Editing a nanobody against a Thermus methyltransferase

An arginine on a strand of the target, malonyl-[acyl-carrier protein] O-methyltransferase from Thermus, placed a positive charge beside three consecutive leucines. The starting nanobody met this strand and the neighbouring helices and loops through CDR2, CDR3 and its framework. Every structure and effect on binding described here came from computation rather than experiment.

Target sequence: MGEEMASALLRAAYAYDRLRAYPPEVAGRIATAIGHAVAARGEEPVLLELGVGTGRIALPLIARGYRYLALDCDPAMLEVFQKKAAGVMRKVRLLLADAREIPLPDESVHGVIAVHLWHLLPDWPKALAEALRVLKPSGVLLEGWERVEAEPECRLQERWRELVAEEGVLVERGLHGRRMAEVEEALRRLGLRPRTREVVAWREERTPREALEALAYRLYSFTKGVPEEAHARAMERLWAWAEAELGDLDRPFSVEKRFFLRSTRLS

Starting nanobody: EVQLVESGGGQVETGGSLRLSCQASGSIDSADSIAWFRQRPGKEREFVATIIIDLDRITYGSSVKGRFTISRDNAKSTVYLQMNSLKPEDTAVYYCYAFSFLGGSWGQGTQVTVSS

The predicted pose of the binder on its target:
Amino acid sequence: MGEEMASALLRAAYAYDRLRAYPPEVAGRIATAIGHAVAARGEEPVLLELGVGTGRIALPLIARGYRYLALDCDPAMLEVFQKKAAGVMRKVRLLLADAREIPLPDESVHGVIAVHLWHLLPDWPKALAEALRVLKPSGVLLEGWERVEAEPECRLQERWRELVAEEGVLVERGLHGRRMAEVEEALRRLGLRPRTREVVAWREERTPREALEALAYRLYSFTKGVPEEAHARAMERLWAWAEAELGDLDRPFSVEKRFFLRSTRLS
Amino acid sequence: EVQLVESGGGQVETGGSLRLSCQASGSIDSADSIAWFRQRPGKEREFVATIIIDLDRITYGSSVKGRFTISRDNAKSTVYLQMNSLKPEDTAVYYCYAFSFLGGSWGQGTQVTVSS
């Protein structure tokens, strides 16, 4: 019984890893941007990532020699990350913990990295306060997020939301954007100066089948709050709708992605 | 490979206390961390508390901090979760989890029910 549930959780984490991975050039560009923001001349920088997941941000940085504290409260994500980092664990410490209570001393890290984190946390001000607490006075908070533009995928996600609403479940729109703005406002109220830039833009190809599978496997955070039975019924109807409206589910479409980094230095 | 057995679950009234135990088949010093998770009815499994063994540091989920205390007894290869000021929303199956360089191990869970 416990082994079956553990296996399912691990399979979901591997699926997440495969579907959310960055192309190597993109991962490298993101790591370079983060490295430039962390200017710890004369010291070996220590980076903390909140919500490290399977390591798509962390692994390129670790390969570049950064000392890395990898925090996540989802043990399946950390298990996948650990396997991917096996050859470089010398520079890595894994922390199974909640970002709202970071198990590190005050002023102990040079950079705190949060990618796609704040919208997952109802009590995000506590997590932000913890991130600022563990940063050294000369440290930097680094927040990352993606924008994705893909007409067929947007239509699928919109239809999915309508279908789950017919099951009595309302999935909030725009939460990520509102949360990022709220965090920026909080940082400015503290007298800090967050600065945002686009780090990299790239194109990928996906099929409608792949987009449907990502929803079916519940790989996006916005799918997590939907009861399993309601989601399953919505997905059955979504597949039928997609065949009728999109035609060939294996015909690729272009997905434009952009990654943004917001840097906030404490001093 | 560490095997974990939870015990100490049961029914308790709001405001009451329970202590859960997680007994490991081997030394808990071989783990990187030992943690408690819970799954409330209709919800996903959520983090409750952890001991990071080699750092000797303890941290909690925000919903239980101040009410729950995690501790260990290395001689008995046991980790405890002391739960005070229990609320109906603490009703869940509580799971022990051990994480090491060999991967993770889950216990089978123990039911905690908090009545009004």

Numbering ran sequentially along each chain, following no antibody scheme. Each step edited the best design so far.

The first step, Thr59→Ile, replaced a CDR2 residue that lay against target Ala97, Glu101 and Pro103 and hydrogen-bonded to both the backbone and side chain of Glu101. Predicted affinity worsened greatly. No reliable complex emerged, plausibly because isoleucine lacks the hydroxyl that suits this polar spot.

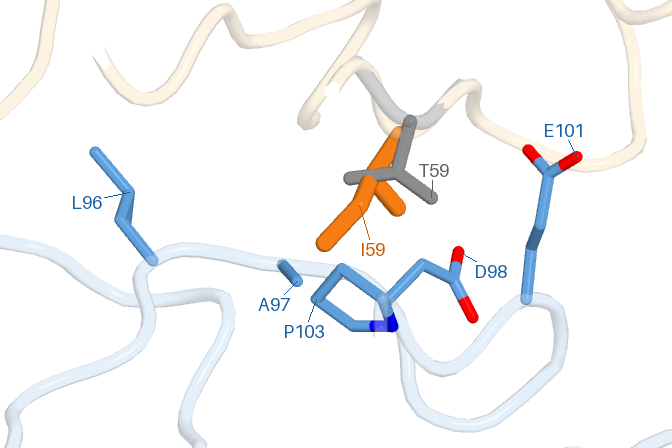
Thr59→Ile overlaid on the earlier pose, with the old side chain gray, the new one orange, and target residues including Ala97, Glu101 and Pro103 blue. Here and below, any dashes link polar atoms that lie close in one sampled model; the description keeps to bonds found in a majority of the models.

Ile52→Val and Arg57→Thr shortened two CDR2 residues that touched target Pro103, the arginine also reaching Pro105. In the model, this binder underperformed the starting design. Both new residues still met Pro103, but binder Thr59 lost its contact with target Ala97 and its hydrogen bonds to Glu101, suggesting that CDR2 had shifted.

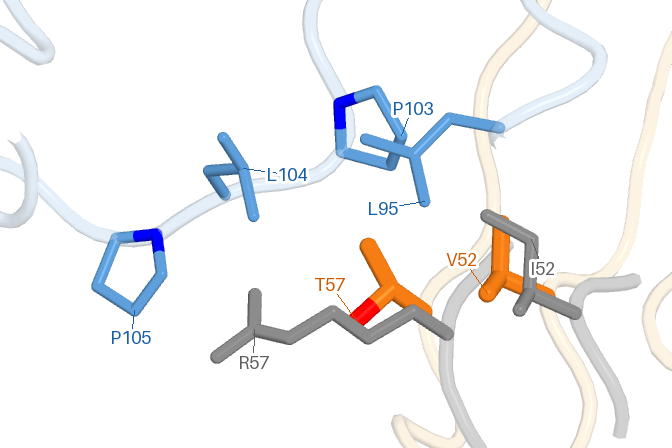
Ile52→Val and Arg57→Thr beside target Leu95, Pro103 and Pro105.

Next came Thr50→Ile, at a residue that grazed target Leu96, and Ile52→Phe, at the Pro103 contact. Much weaker binding was computed. The variant could not be placed with confidence, and the effects of the two edits could not be separated.

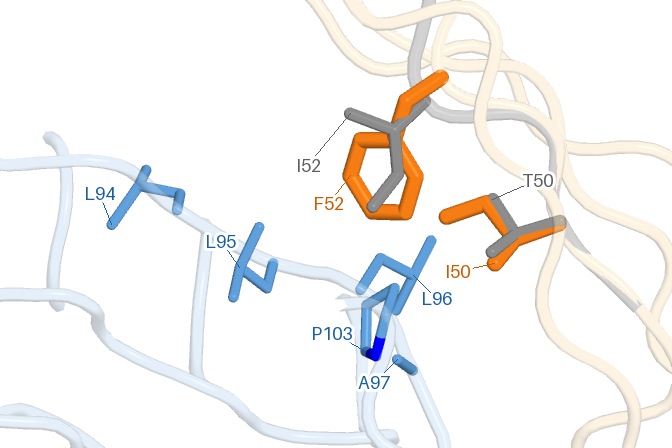
Thr50→Ile and Ile52→Phe overlaid on the earlier pose, near target Leu95, Leu96 and Pro103.

Thr50→Ile was then paired with Phe99→Trp, whose original CDR3 ring sat among target Leu78, Glu79, Gln82 and Leu94. The pair appeared highly detrimental to predicted binding. No dependable structure resulted; the larger indole may have fitted poorly between helix and strand, though Ile50 was equally suspect.

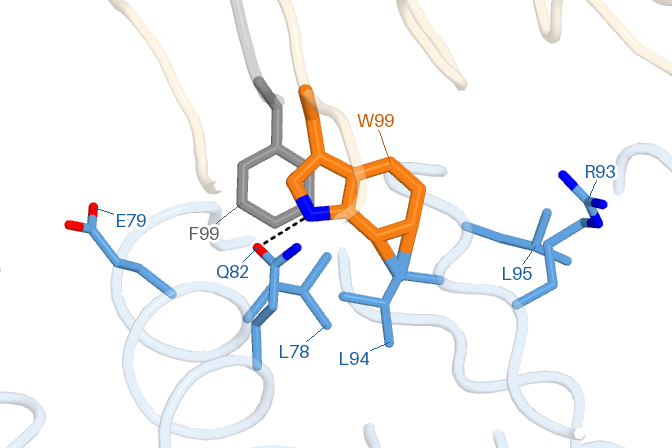
Phe99→Trp among target Leu78, Glu79, Gln82 and Leu94.

Ile52→Val, at the Pro103 contact, returned with Phe101→Leu, at a CDR3 residue that only brushed target Gln82. The variant was expected to lose much of its affinity. Its placement was uncertain, but two losses involving valine hinted that binder position 52 needed more reach.

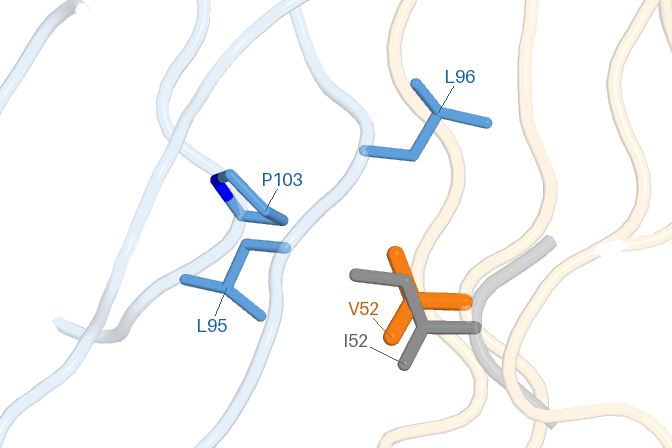
Ile52→Val near target Leu95, Leu96 and Pro103.

Tyr97→Glu and Phe99→Met removed two CDR3 rings. The tyrosine had rested on target Pro75 and Leu96 and hydrogen-bonded to Glu79, which the phenylalanine also touched. Modelled affinity fell sharply, and no credible pose remained. Lost aromatic packing and a new negative charge near Glu79 were both possible causes.

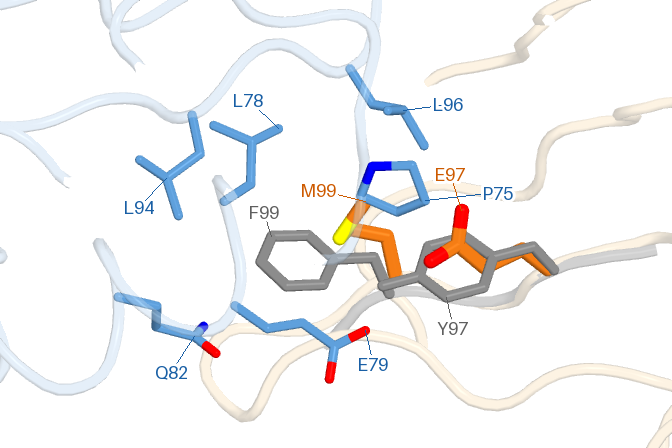
Tyr97→Glu and Phe99→Met overlaid on the earlier pose, near target Pro75, Glu79 and Leu94.

Thr50→Met and Gly103→Thr enlarged two binder residues in marginal contact, the first with target Leu96 and the second with Glu79 and Gln82. This binder was predicted to fall far short of the starting design. It found no clear orientation, perhaps because one of these lightly touching positions had little room to spare.

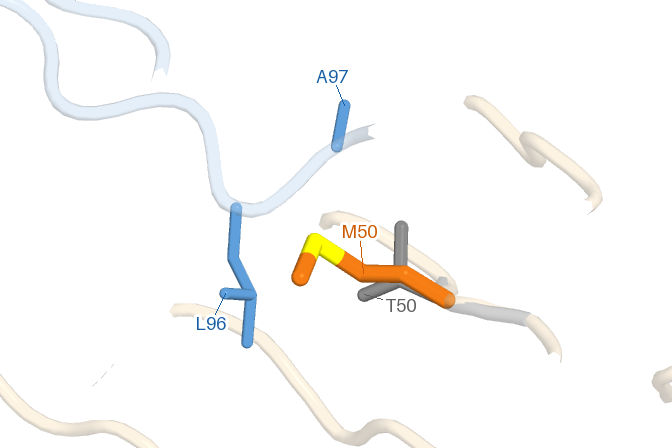
Thr50→Met overlaid on the earlier pose, beside target Leu96 and Ala97.

Ile52→Asn altered the contact with target Pro103, while Gly104→Pro replaced a glycine whose backbone hydrogen-bonded to target Glu79. The calculation gave far weaker binding, without a trustworthy complex. Either edit could have been responsible, since proline has no amide hydrogen to donate and asparagine is a poor partner for a nonpolar ring.

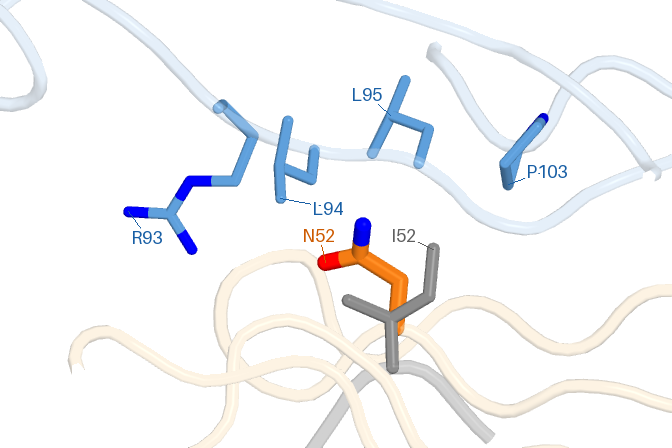
Ile52→Asn near target Leu95 and Pro103.

Ile52→Met changed the same Pro103 contact on its own. The edit appeared beneficial to predicted binding and was carried forward. Methionine touched target Leu95 as well as Pro103, and binder Thr50 gained a hydrogen bond to the backbone of target Leu96. The longer, unbranched side chain probably spanned a hydrophobic patch that isoleucine had only partly covered.

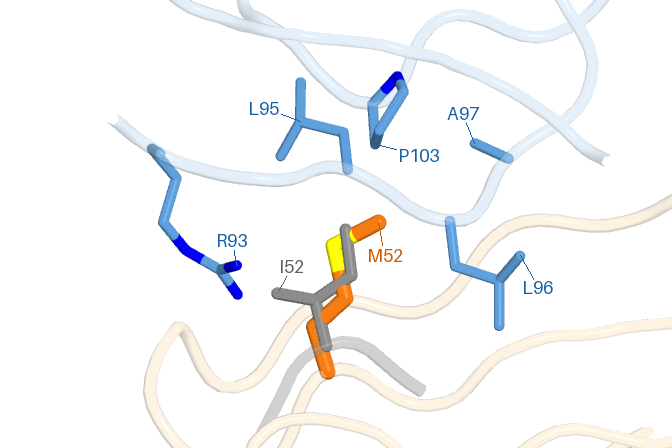
Ile52→Met with target Leu95, Leu96 and Pro103.

On the Met52 design, Leu55→Tyr replaced a residue lying against target Arg93, and Thr59→Trp one that met Ala97, Pro103 and the Glu101 backbone. The variant was predicted to lose affinity heavily. No reliable pose emerged. Like isoleucine, tryptophan removed the hydroxyl at position 59, a plausible cause, although Tyr55 may have contributed.

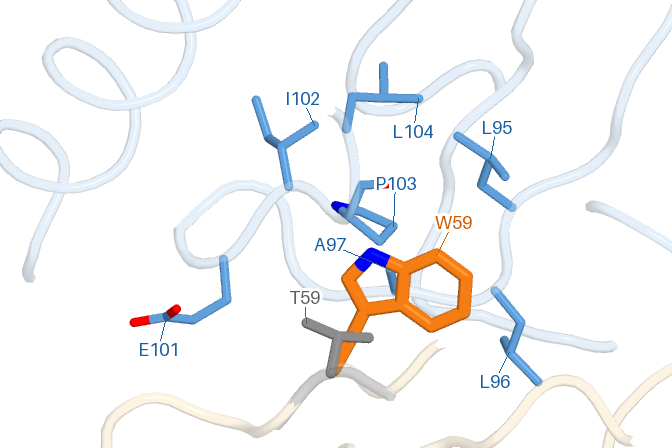
Thr59→Trp overlaid on the earlier pose, near target Ala97, Glu101 and Pro103.

Ser33→Phe enlarged a CDR1 residue that had no persistent target contact. Computed affinity worsened markedly. The new ring and binder Phe47 both reached target Leu96, but binder Thr50 lost its hydrogen bond there, and binder Arg45 and Phe99 parted from target Leu9 and Leu78, respectively. The ring seemed to gain its contact by displacing others.

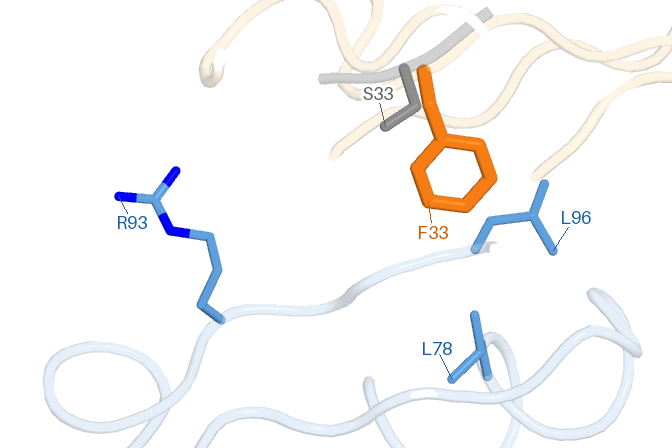
Ser33→Phe with target Leu78, Arg93 and Leu96.

Leu55→Ile, beside target Arg93, was combined with Phe99→Trp, at the ring contacting target Leu78 and Leu94. In the prediction, this binder badly underperformed the Met52 design and had no well-defined placement. A second loss involving tryptophan suggested a size limit at position 99, though that edit was never tested alone.

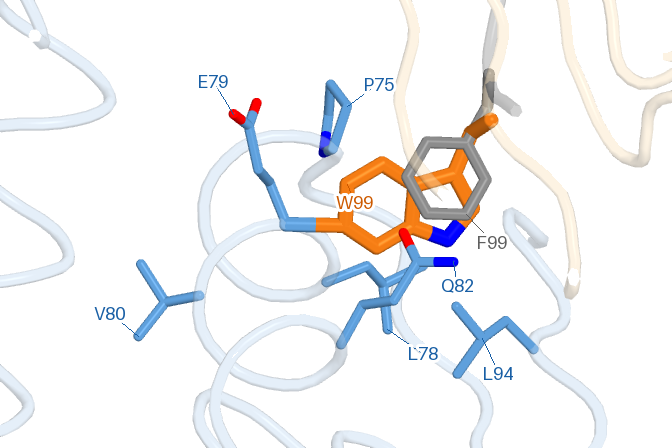
Phe99→Trp near target Pro75, Leu78, Gln82 and Leu94.

Asp54→Tyr replaced a salt-bridge partner of target Arg93, and Ser100→Thr a residue whose backbone hydrogen-bonded to target Gln82. Much weaker binding was computed, and the complex was left uncertain. Losing the charge opposite the arginine was a likely reason, but threonine's branching might also have disturbed CDR3.

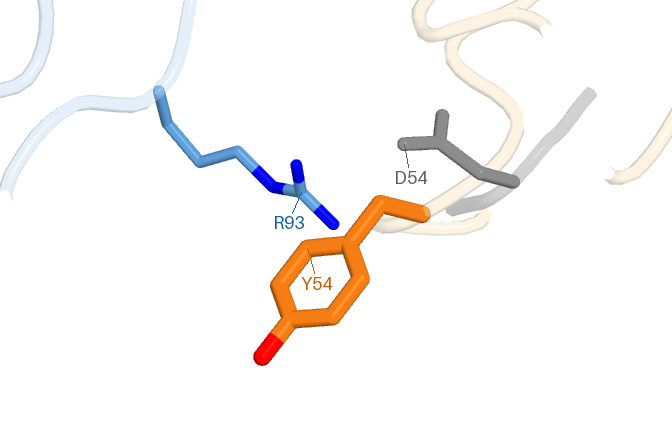
Asp54→Tyr beside target Arg93.

Asp32→Glu lengthened a CDR1 residue without a lasting contact, while Met52→Phe put a ring where methionine touched target Leu95 and Pro103. Together they appeared beneficial to modelled binding, and both were kept. Glu32 formed a salt bridge with target Arg93, presumably helped by its extra methylene, and Phe52 retained both hydrophobic contacts. Neither could be credited alone, but the acceptance of Phe52 pointed to Ile50 as the likelier problem in their earlier pairing.

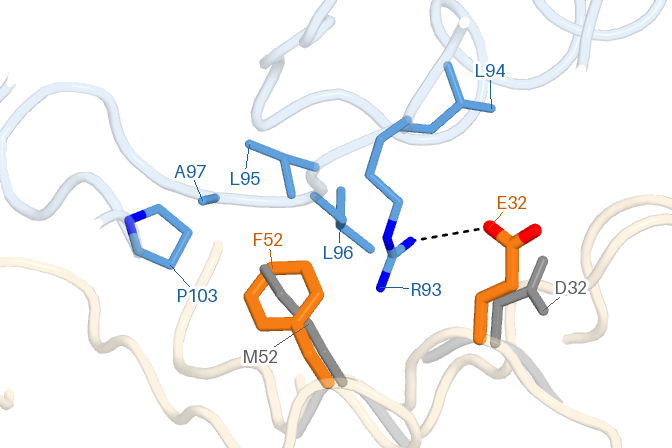
Asp32→Glu and Met52→Phe with target Arg93, Leu95 and Pro103.

That design received Arg57→Tyr, at a residue then touching target Pro105, and Phe101→Arg, at one skimming target Gln82. The variant was predicted to gain affinity and became the best design so far. Tyr57 lay against target Pro103, whereas Arg101 remained peripheral. Binder Phe47 and Thr59 picked up contacts with target Leu96 and Pro103, respectively, and the backbone of binder Ser62 hydrogen-bonded to target Asp98. Aromatic packing against proline may have settled this edge, although the edits were not separated.

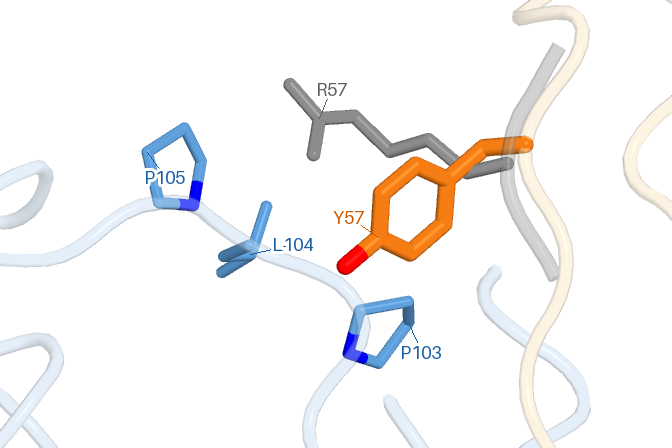
Arg57→Tyr beside target Pro103, Leu104 and Pro105.

Phe99→Asp replaced the ring among target Leu78, Glu79, Gln82 and Leu94, and Leu102→Phe a residue that scarcely reached Gln82. Predicted affinity dropped steeply, with no convincing pose. A short carboxylate was probably ill suited to two leucines and a glutamate, though an effect of Phe102 could not be excluded.

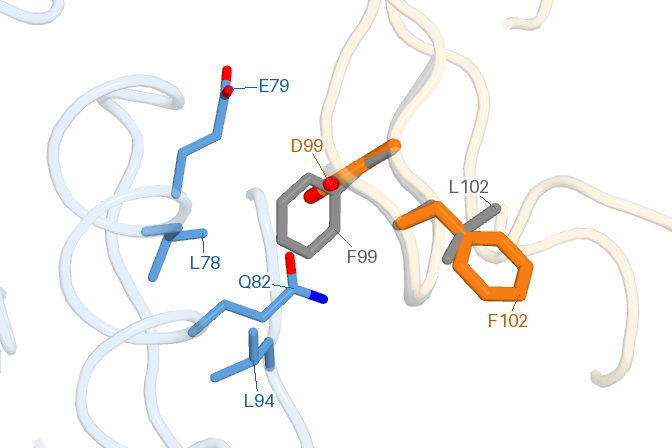
Phe99→Asp and Leu102→Phe overlaid on the earlier pose, near target Leu78, Glu79, Gln82 and Leu94.

The best design overall carried Asp32→Glu, Ile52→Phe, Arg57→Tyr and Phe101→Arg. Its interface was confidently modelled, and its predicted binding was far better than at the start.

Final sequence: EVQLVESGGGQVETGGSLRLSCQASGSIDSAESIAWFRQRPGKEREFVATIFIDLDYITYGSSVKGRFTISRDNAKSTVYLQMNSLKPEDTAVYYCYAFSRLGGSWGQGTQVTVSS

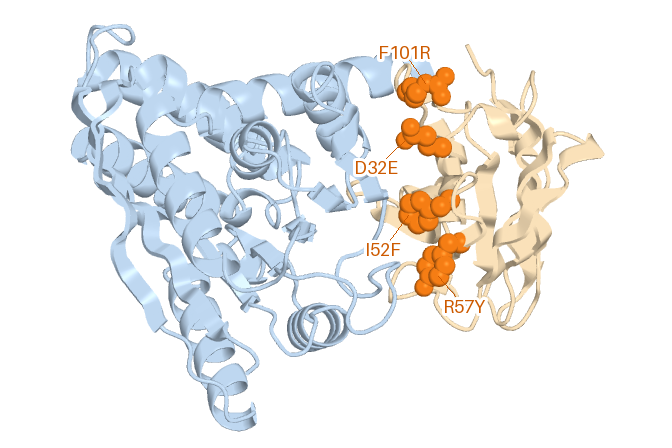
The final complex, with the target pale blue, the binder pale orange and the side chains that differ from the start as orange spheres.

Taken together, the predictions favored acidic side chains at binder positions 32 and 54 facing target Arg93, a long or aromatic hydrophobe at 52 spanning target Leu95 and Pro103, and tyrosine at 57 against the same proline. They favored keeping the binder's small, hydrogen-bonding Thr50 and Thr59, along with Tyr97, Phe99 and Gly104 against the target helix bearing Glu79. Framework Phe37, Phe47 and Trp106 supplied further packing but were never varied. The changes to avoid were a bulky ring at binder position 33 and loss of the hydroxyl at 59. On the weaker evidence of paired edits, the predictions also disfavored larger hydrophobes at 50, short side chains at 52, removal of the charge at 54, proline at 104 and replacement of the rings at 97 and 99.